The target is 3-hydroxyanthranilic acid dioxygenase from Haploplasma: MKLIETYEYNNEGYLKLFSYKEWRIAMLNYIDELDINNINHVEAHQETDEVFVLLEGKCQMILYCSERSEFEIVNLEKNKIYNIPSGVYHNHTLSNDAKVLIVEQENTDSLNSIRKYFTTEEKQKLYEIWRIKNEV

The starting nanobody, numbered sequentially along the chain like the target: EVQLVESGGGLVQPGGSLRLSCAASDYTFSSYSFGWYRQAPGKGREFVAAIRPGGSTNYADSVKGRFTISRDNSKNTVYLQMNSLRAEDTAVYYCAAEHERRPNKLYWGQGTQVTVSS

In silico complex, binder last:
Amino acid sequence: MKLIETYEYNNEGYLKLFSYKEWRIAMLNYIDELDINNINHVEAHQETDEVFVLLEGKCQMILYCSERSEFEIVNLEKNKIYNIPSGVYHNHTLSNDAKVLIVEQENTDSLNSIRKYFTTEEKQKLYEIWRIKNEV
Amino acid sequence: EVQLVESGGGLVQPGGSLRLSCAASDYTFSSYSFGWYRQAPGKGREFVAAIRPGGSTNYADSVKGRFTISRDNSKNTVYLQMNSLRAEDTAVYYCAAEHERRPNKLYWGQGTQVTVSS
């Protein structure tokens, strides 16, 4: 019997590592769908918060306020814990080397969440904010 | 890319039952989450039920206890058993899929009509 369980994930995309009660611990690594040019929506989970922890690389949280019809981009920092409260529209972009730890309720994904797809104008607005955020 | 084809819709009386099927065309069927959505005339598409690769399920409150989603990995098929049907269940029912490793991409079928009337 092992007294400590160890998990890692080095392939692309999302993998659930384990669950305890209602909570799922997962890893999210880069896939092409998470490049800024392929982000066409934001999503709100109605029954869970979603916790993000940046382990490696870069991750930008995209937030959308439906009341003001405005986007916000937050660059995640290592060693900080970010919680997206239930009902908040969000998405994210990852750099090619990113590794992100996710904690959320086990039975949550896009199939039981609310999506808002962007109009052409909204996608352009998001890209302009993204470009400014990424200028060095 | 997965292709989804729904079948099993039709006309049924209130209180009746139907079983919808969604055939998937991808060898990695067991790695997808599947869902059913429905859209009544003049309304938005609404969530009905979902099933994950590990078999866990979620249901909309309006269908809990009446509808059951299931999957058969050997047949690459997802089912929606609809019992105690009501007029408000009349809609086009769509199958949707998301690969467990690739969030942000949702695949849709073309839908199957369910009509509940006397």

All structures and binding effects here are computed, and none is measured.

## Design 1: position 106

L to V at position 106 is predicted to be very unfavorable for binding. In the starting binder, this CDR3 leucine rests against target L111 and R115. Valine is shorter and may fail to reach them, but the model finds no reliable pose to check that against.

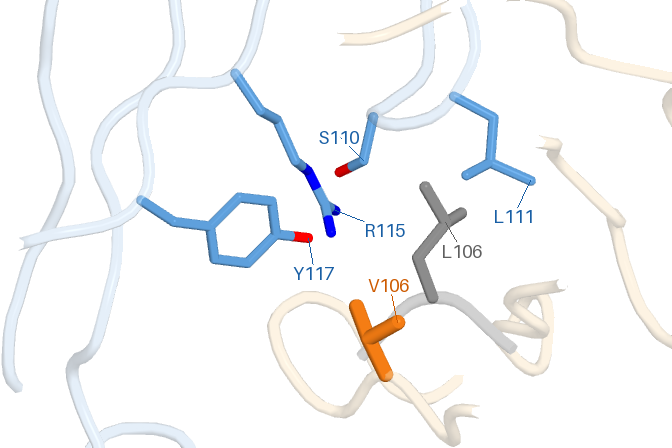
L to V at position 106 near target S110, L111, R115 and Y117, with the old side chain gray, the new one orange and the target blue. Throughout, dashed lines are the polar contacts of just the one model drawn; the discussion ignores those that don't recur across predictions.

## Design 2: position 104

The computed outcome for N to D at position 104, compared with the starting binder, is a large loss. This CDR3 asparagine contacts target L34 and H41 and hydrogen-bonds to target N91. Aspartate gives no trustworthy pose. It replaces a hydrogen-bond donor with a negative charge near target E33, which is a plausible cause.

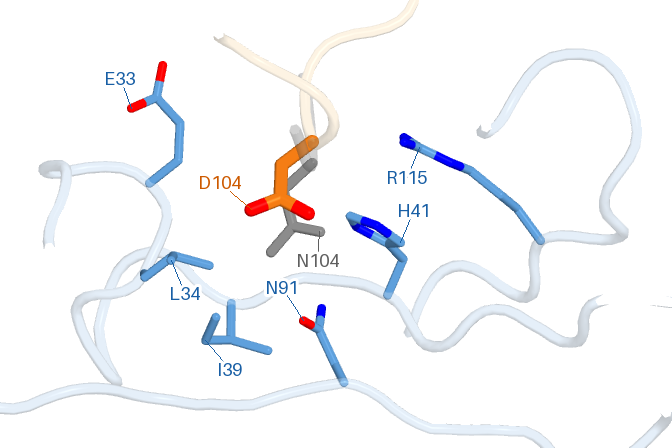
N to D at position 104, with target E33, L34, H41 and N91.

## Design 3: position 97

A to G at position 97 probably leaves the binder holding the target less tightly. Neither residue makes a steady target contact, so contacts don't explain this. Glycine might loosen the base of CDR3.

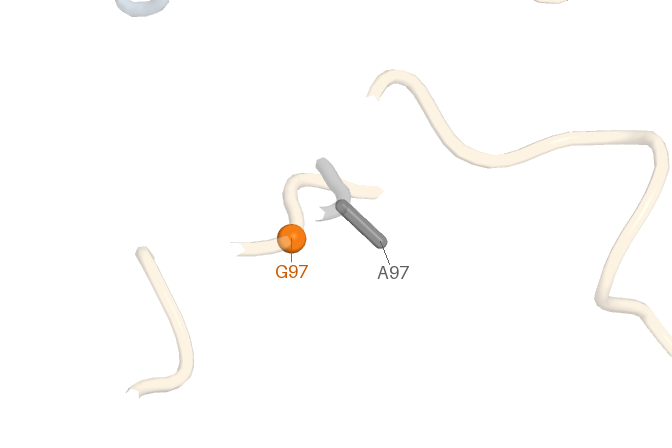
A to G at position 97, with no target residue close enough to draw.

## Design 4: position 98

E to Q at position 98 is predicted to be favorable for binding. The CDR3 glutamate hydrogen-bonds to the side chain and backbone of target S110 and forms a salt bridge with target R115, but it also sits near the negative target D109. Glutamine keeps both S110 bonds and drops the charge. Relief from repulsion seems to outweigh the lost salt bridge, although neighboring CDR3 contacts also rearrange. This becomes the best design so far.

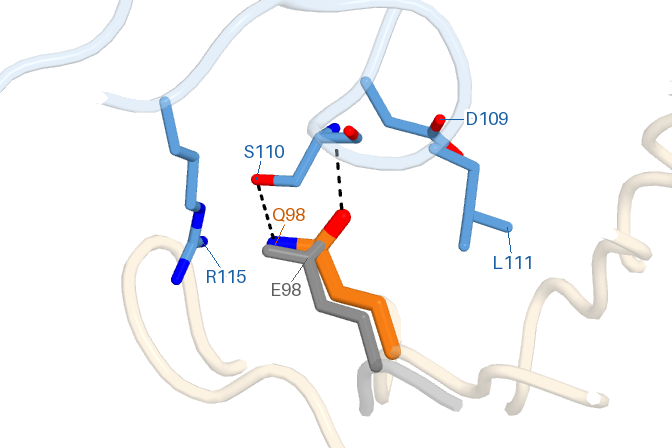
E to Q at position 98, with target D109, S110 and R115.

## Design 5: position 98

Against the best design so far, the modelled result of Q to F at position 98 is a large loss. Phenylalanine lies against target D109 and S110 but cannot make glutamine's hydrogen bonds to S110. Binder S33 and R52 each lose a hydrogen bond too. Removing the charge is apparently useful only if the side chain stays polar.

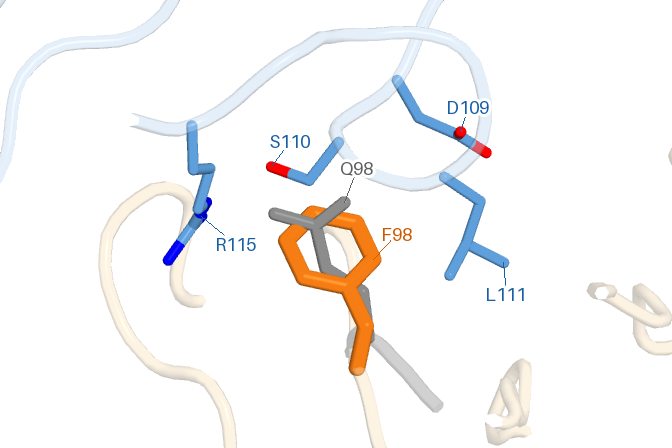
Q to F at position 98, with target D109, S110 and L111.

## Design 6: position 58

With N to Y at position 58, the binder is expected to bind less tightly. The CDR2 asparagine touches target N107, whereas tyrosine leans on target N112, and binder R52 loses its hydrogen bond to N112. The ring may be crowding its neighbor.

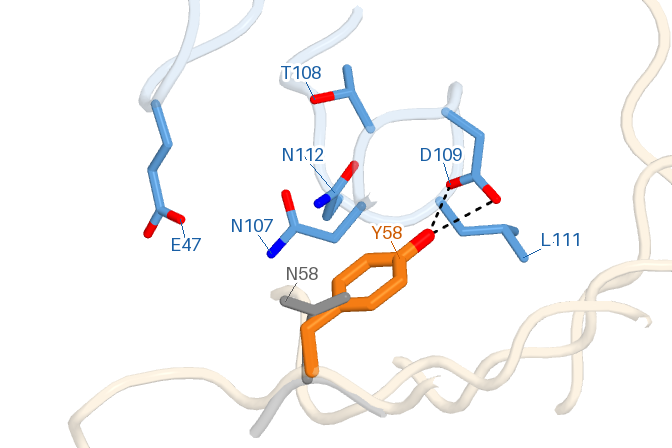
N to Y at position 58, with target N107 and N112.

## Design 7: position 104

N to G at position 104 is computed to be strongly unfavorable. In the best design so far, N104 contacts target E33 and H41, hydrogen-bonds to N91, and makes backbone hydrogen bonds with E33 and R115. Glycine retains only the backbone bond to E33, suggesting that the side chain anchors this part of CDR3.

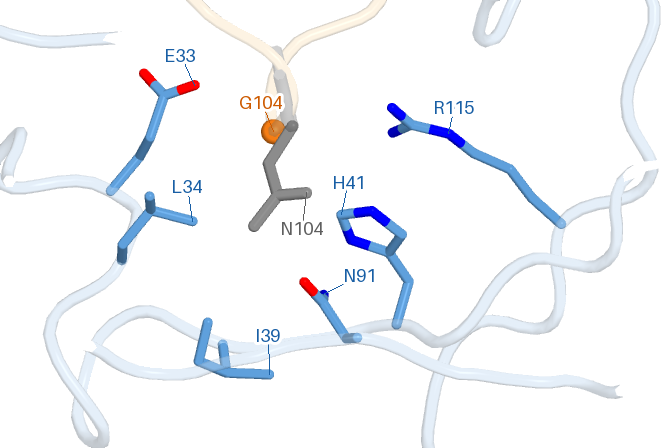
N to G at position 104, with target E33, H41, N91 and R115.

## Design 8: position 104

For N to V at position 104, the prediction is a large loss relative to the best design so far. Valine still touches target E33 and keeps the backbone bond to R115, but the H41 contact and N91 hydrogen bond disappear. Similar bulk seems a poor replacement for the amide.

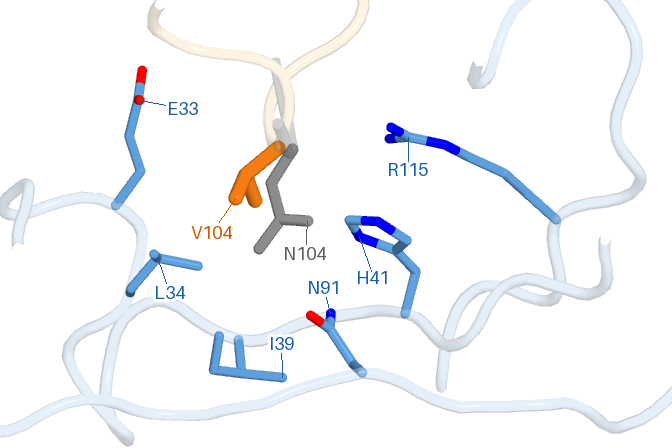
N to V at position 104, with target E33, H41, N91 and R115.

## Design 9: position 103

P to R at position 103 probably makes the binder grip the target more tightly. The CDR3 proline sits against target E33 and L34. Arginine instead lies on target Y14, and the position gains backbone hydrogen bonds with target E33, S110 and R115. Proline has no backbone NH and restricts loop shape, so removing it may matter as much as adding arginine. Despite a like charge nearby at target R24, this is now the best design so far, with Q98 retained.

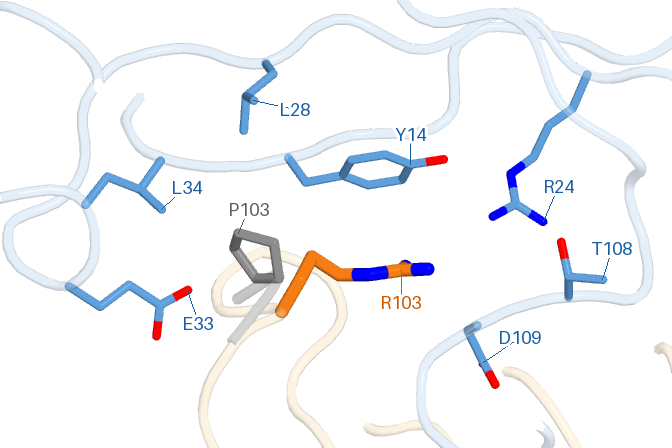
P to R at position 103, with target Y14, R24, E33 and L34.

## Design 10: position 33

S to R at position 33 is unfavorable for binding in the model. The CDR1 serine only grazes target D109 and L111. Arginine contacts both and forms a salt bridge with D109, while binder R103 gains salt bridges with target E50 and E104. These additions don't explain the decline, though burying a large charged group may be costly.

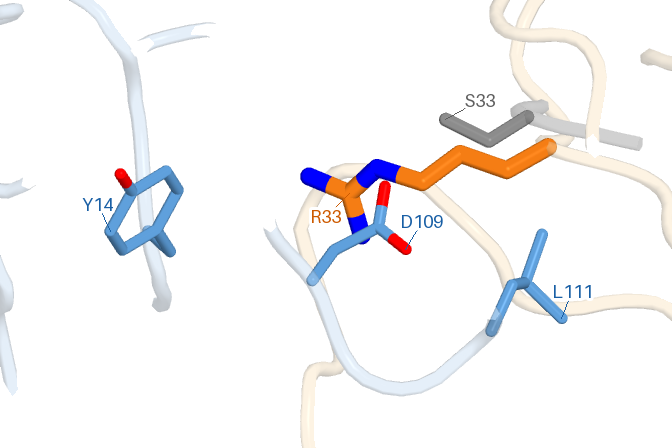
S to R at position 33, with target Y14, D109 and L111.

## Design 11: position 58

Next to the best design so far, N to T at position 58 is a predicted wash. Asparagine contacts target N107 and hydrogen-bonds to its backbone, while threonine just brushes target N107 and N112. That bond looks dispensable, so tyrosine's earlier trouble more likely comes from its size. N58 stays.

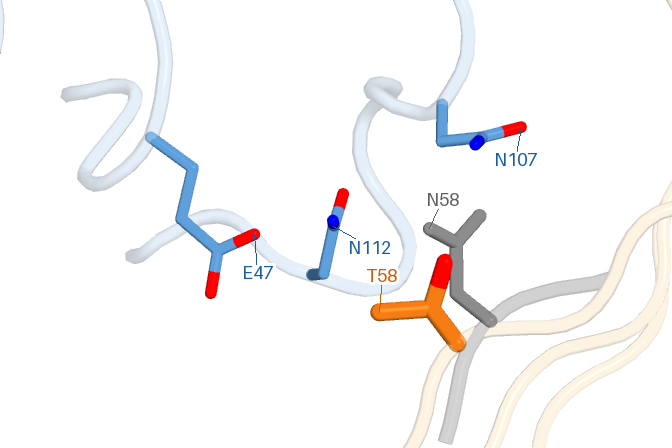
N to T at position 58, with target E47, N107 and N112.

## Design 12: position 106

L to F at position 106 is expected to leave binding much weaker. Leucine now rests on target S110 and R115. Phenylalanine trades R115 for target L111, and binder framework residue F47 loses contact with target L111 and N112. With both valine and phenylalanine faring badly, this site appears to need leucine's particular shape.

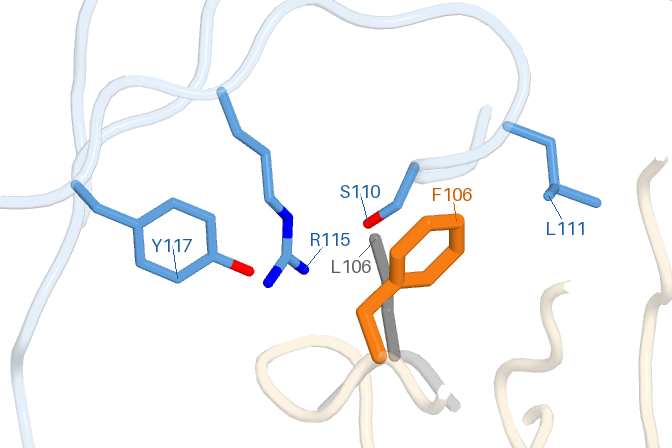
L to F at position 106, with target S110, L111 and R115.

## Design 13: position 104

N to D at position 104, this time alongside Q98 and R103, is predicted to be highly unfavorable. The pose shifts, and aspartate leaves target E33, H41 and R115 for target G13, Y14 and I31. Binder R101's backbone pairing moves from target Y14 to K16. Repulsion from E33 and loss of the amide could both contribute.

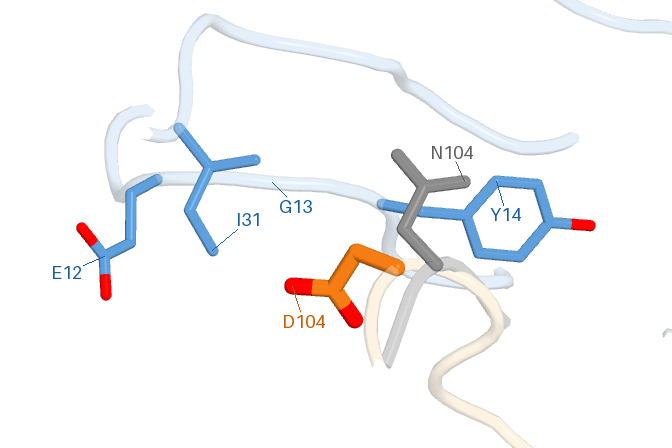
N to D at position 104, with the old binder overlaid on the new pose and target E12, G13, Y14 and I31.

## Design 14: position 105

The computed outcome for K to Y at position 105 is a loss against the best design so far. The CDR3 lysine makes only glancing contact with target E33 and R115. Tyrosine settles against E33, while binder R102 stops packing there. The ring may displace a better partner, and it removes a positive charge near an acid.

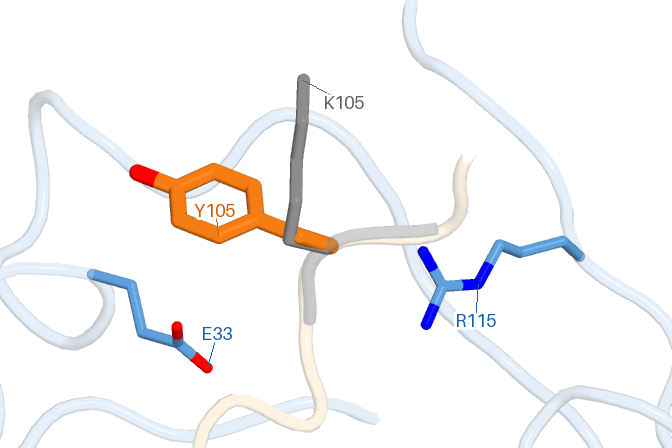
K to Y at position 105, with target E33 and R115.

## Design 15: position 35

G to A at position 35 probably loosens binding. The CDR1 glycine scarcely meets target L111. Alanine's methyl group does contact it, but binder A50 loses L111 and binder F47 loses target N112. Glycine seems to leave room for L111 to sit deeply.

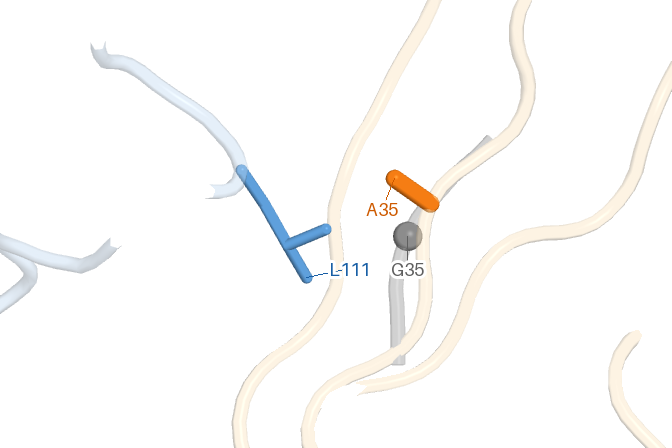
G to A at position 35, with target L111.

## Design 16: position 100

E to L at position 100 is predicted to be neutral for binding. The CDR3 glutamate skims target Y14 and L15, and leucine skims only Y14. Neither appears engaged enough for its chemistry to matter, so E100 stays.

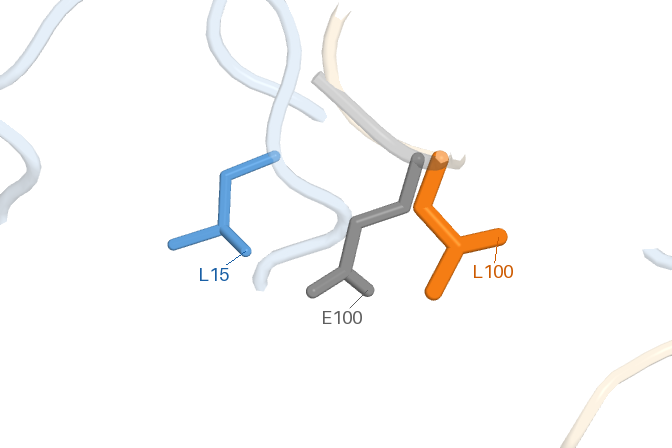
E to L at position 100, with target L15.

## Design 17: position 52

Compared with the best design so far, R to W at position 52 is a predicted gain. The CDR2 arginine forms a salt bridge with target D109. Tryptophan keeps a hydrogen bond to D109 and spreads across target N107, D109 and N112. The broader contact likely more than repays the lost salt bridge, and the substitution is kept.

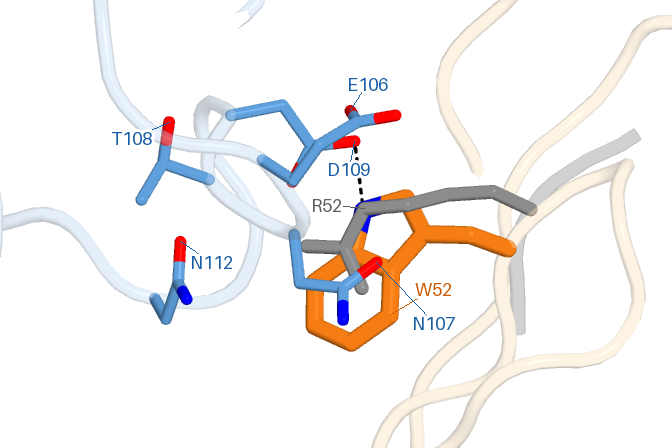
R to W at position 52, with target N107, D109 and N112.

## Final design and interface preferences

The best design overall combines W52, Q98 and R103. It is predicted to bind far better than the start, with moderate confidence in the modelled interface.

Its sequence is: EVQLVESGGGLVQPGGSLRLSCAASDYTFSSYSFGWYRQAPGKGREFVAAIWPGGSTNYADSVKGRFTISRDNSKNTVYLQMNSLRAEDTAVYYCAAQHERRRNKLYWGQGTQVTVSS

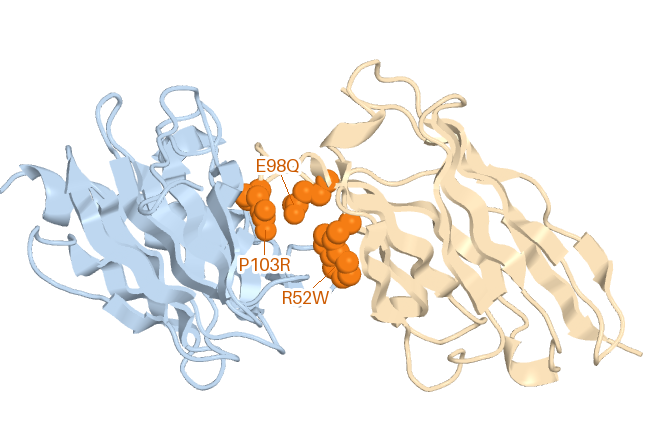
The final complex, with the target pale blue, the binder pale orange and the substituted side chains as orange spheres.

The predictions favor a close fit around the target loop from N107 to N112. On the binder, that means tryptophan at 52, a neutral amide at 98 to hydrogen-bond with target S110, and leucine at 106. Small residues at binder 33 and 35 are preferred, apparently leaving space for target L111, which binder Y37 and A50 help hold.

Along CDR3, the predictions favor asparagine at 104 against target H41 and N91, and arginine over proline at 103. Binder R101 pairs with the backbone of target Y14, and binder R102 forms salt bridges with target E12, D32 and E33, though neither is varied here. Binder position 100 tolerates leucine, and 58 tolerates threonine.

The models discourage acids at binder 98 and 104, aromatic rings at 58, 98, 105 and 106, valine at 104 or 106, and glycine at 97 or 104. An added contact is no guarantee of a predicted gain, especially when neighboring residues lose theirs.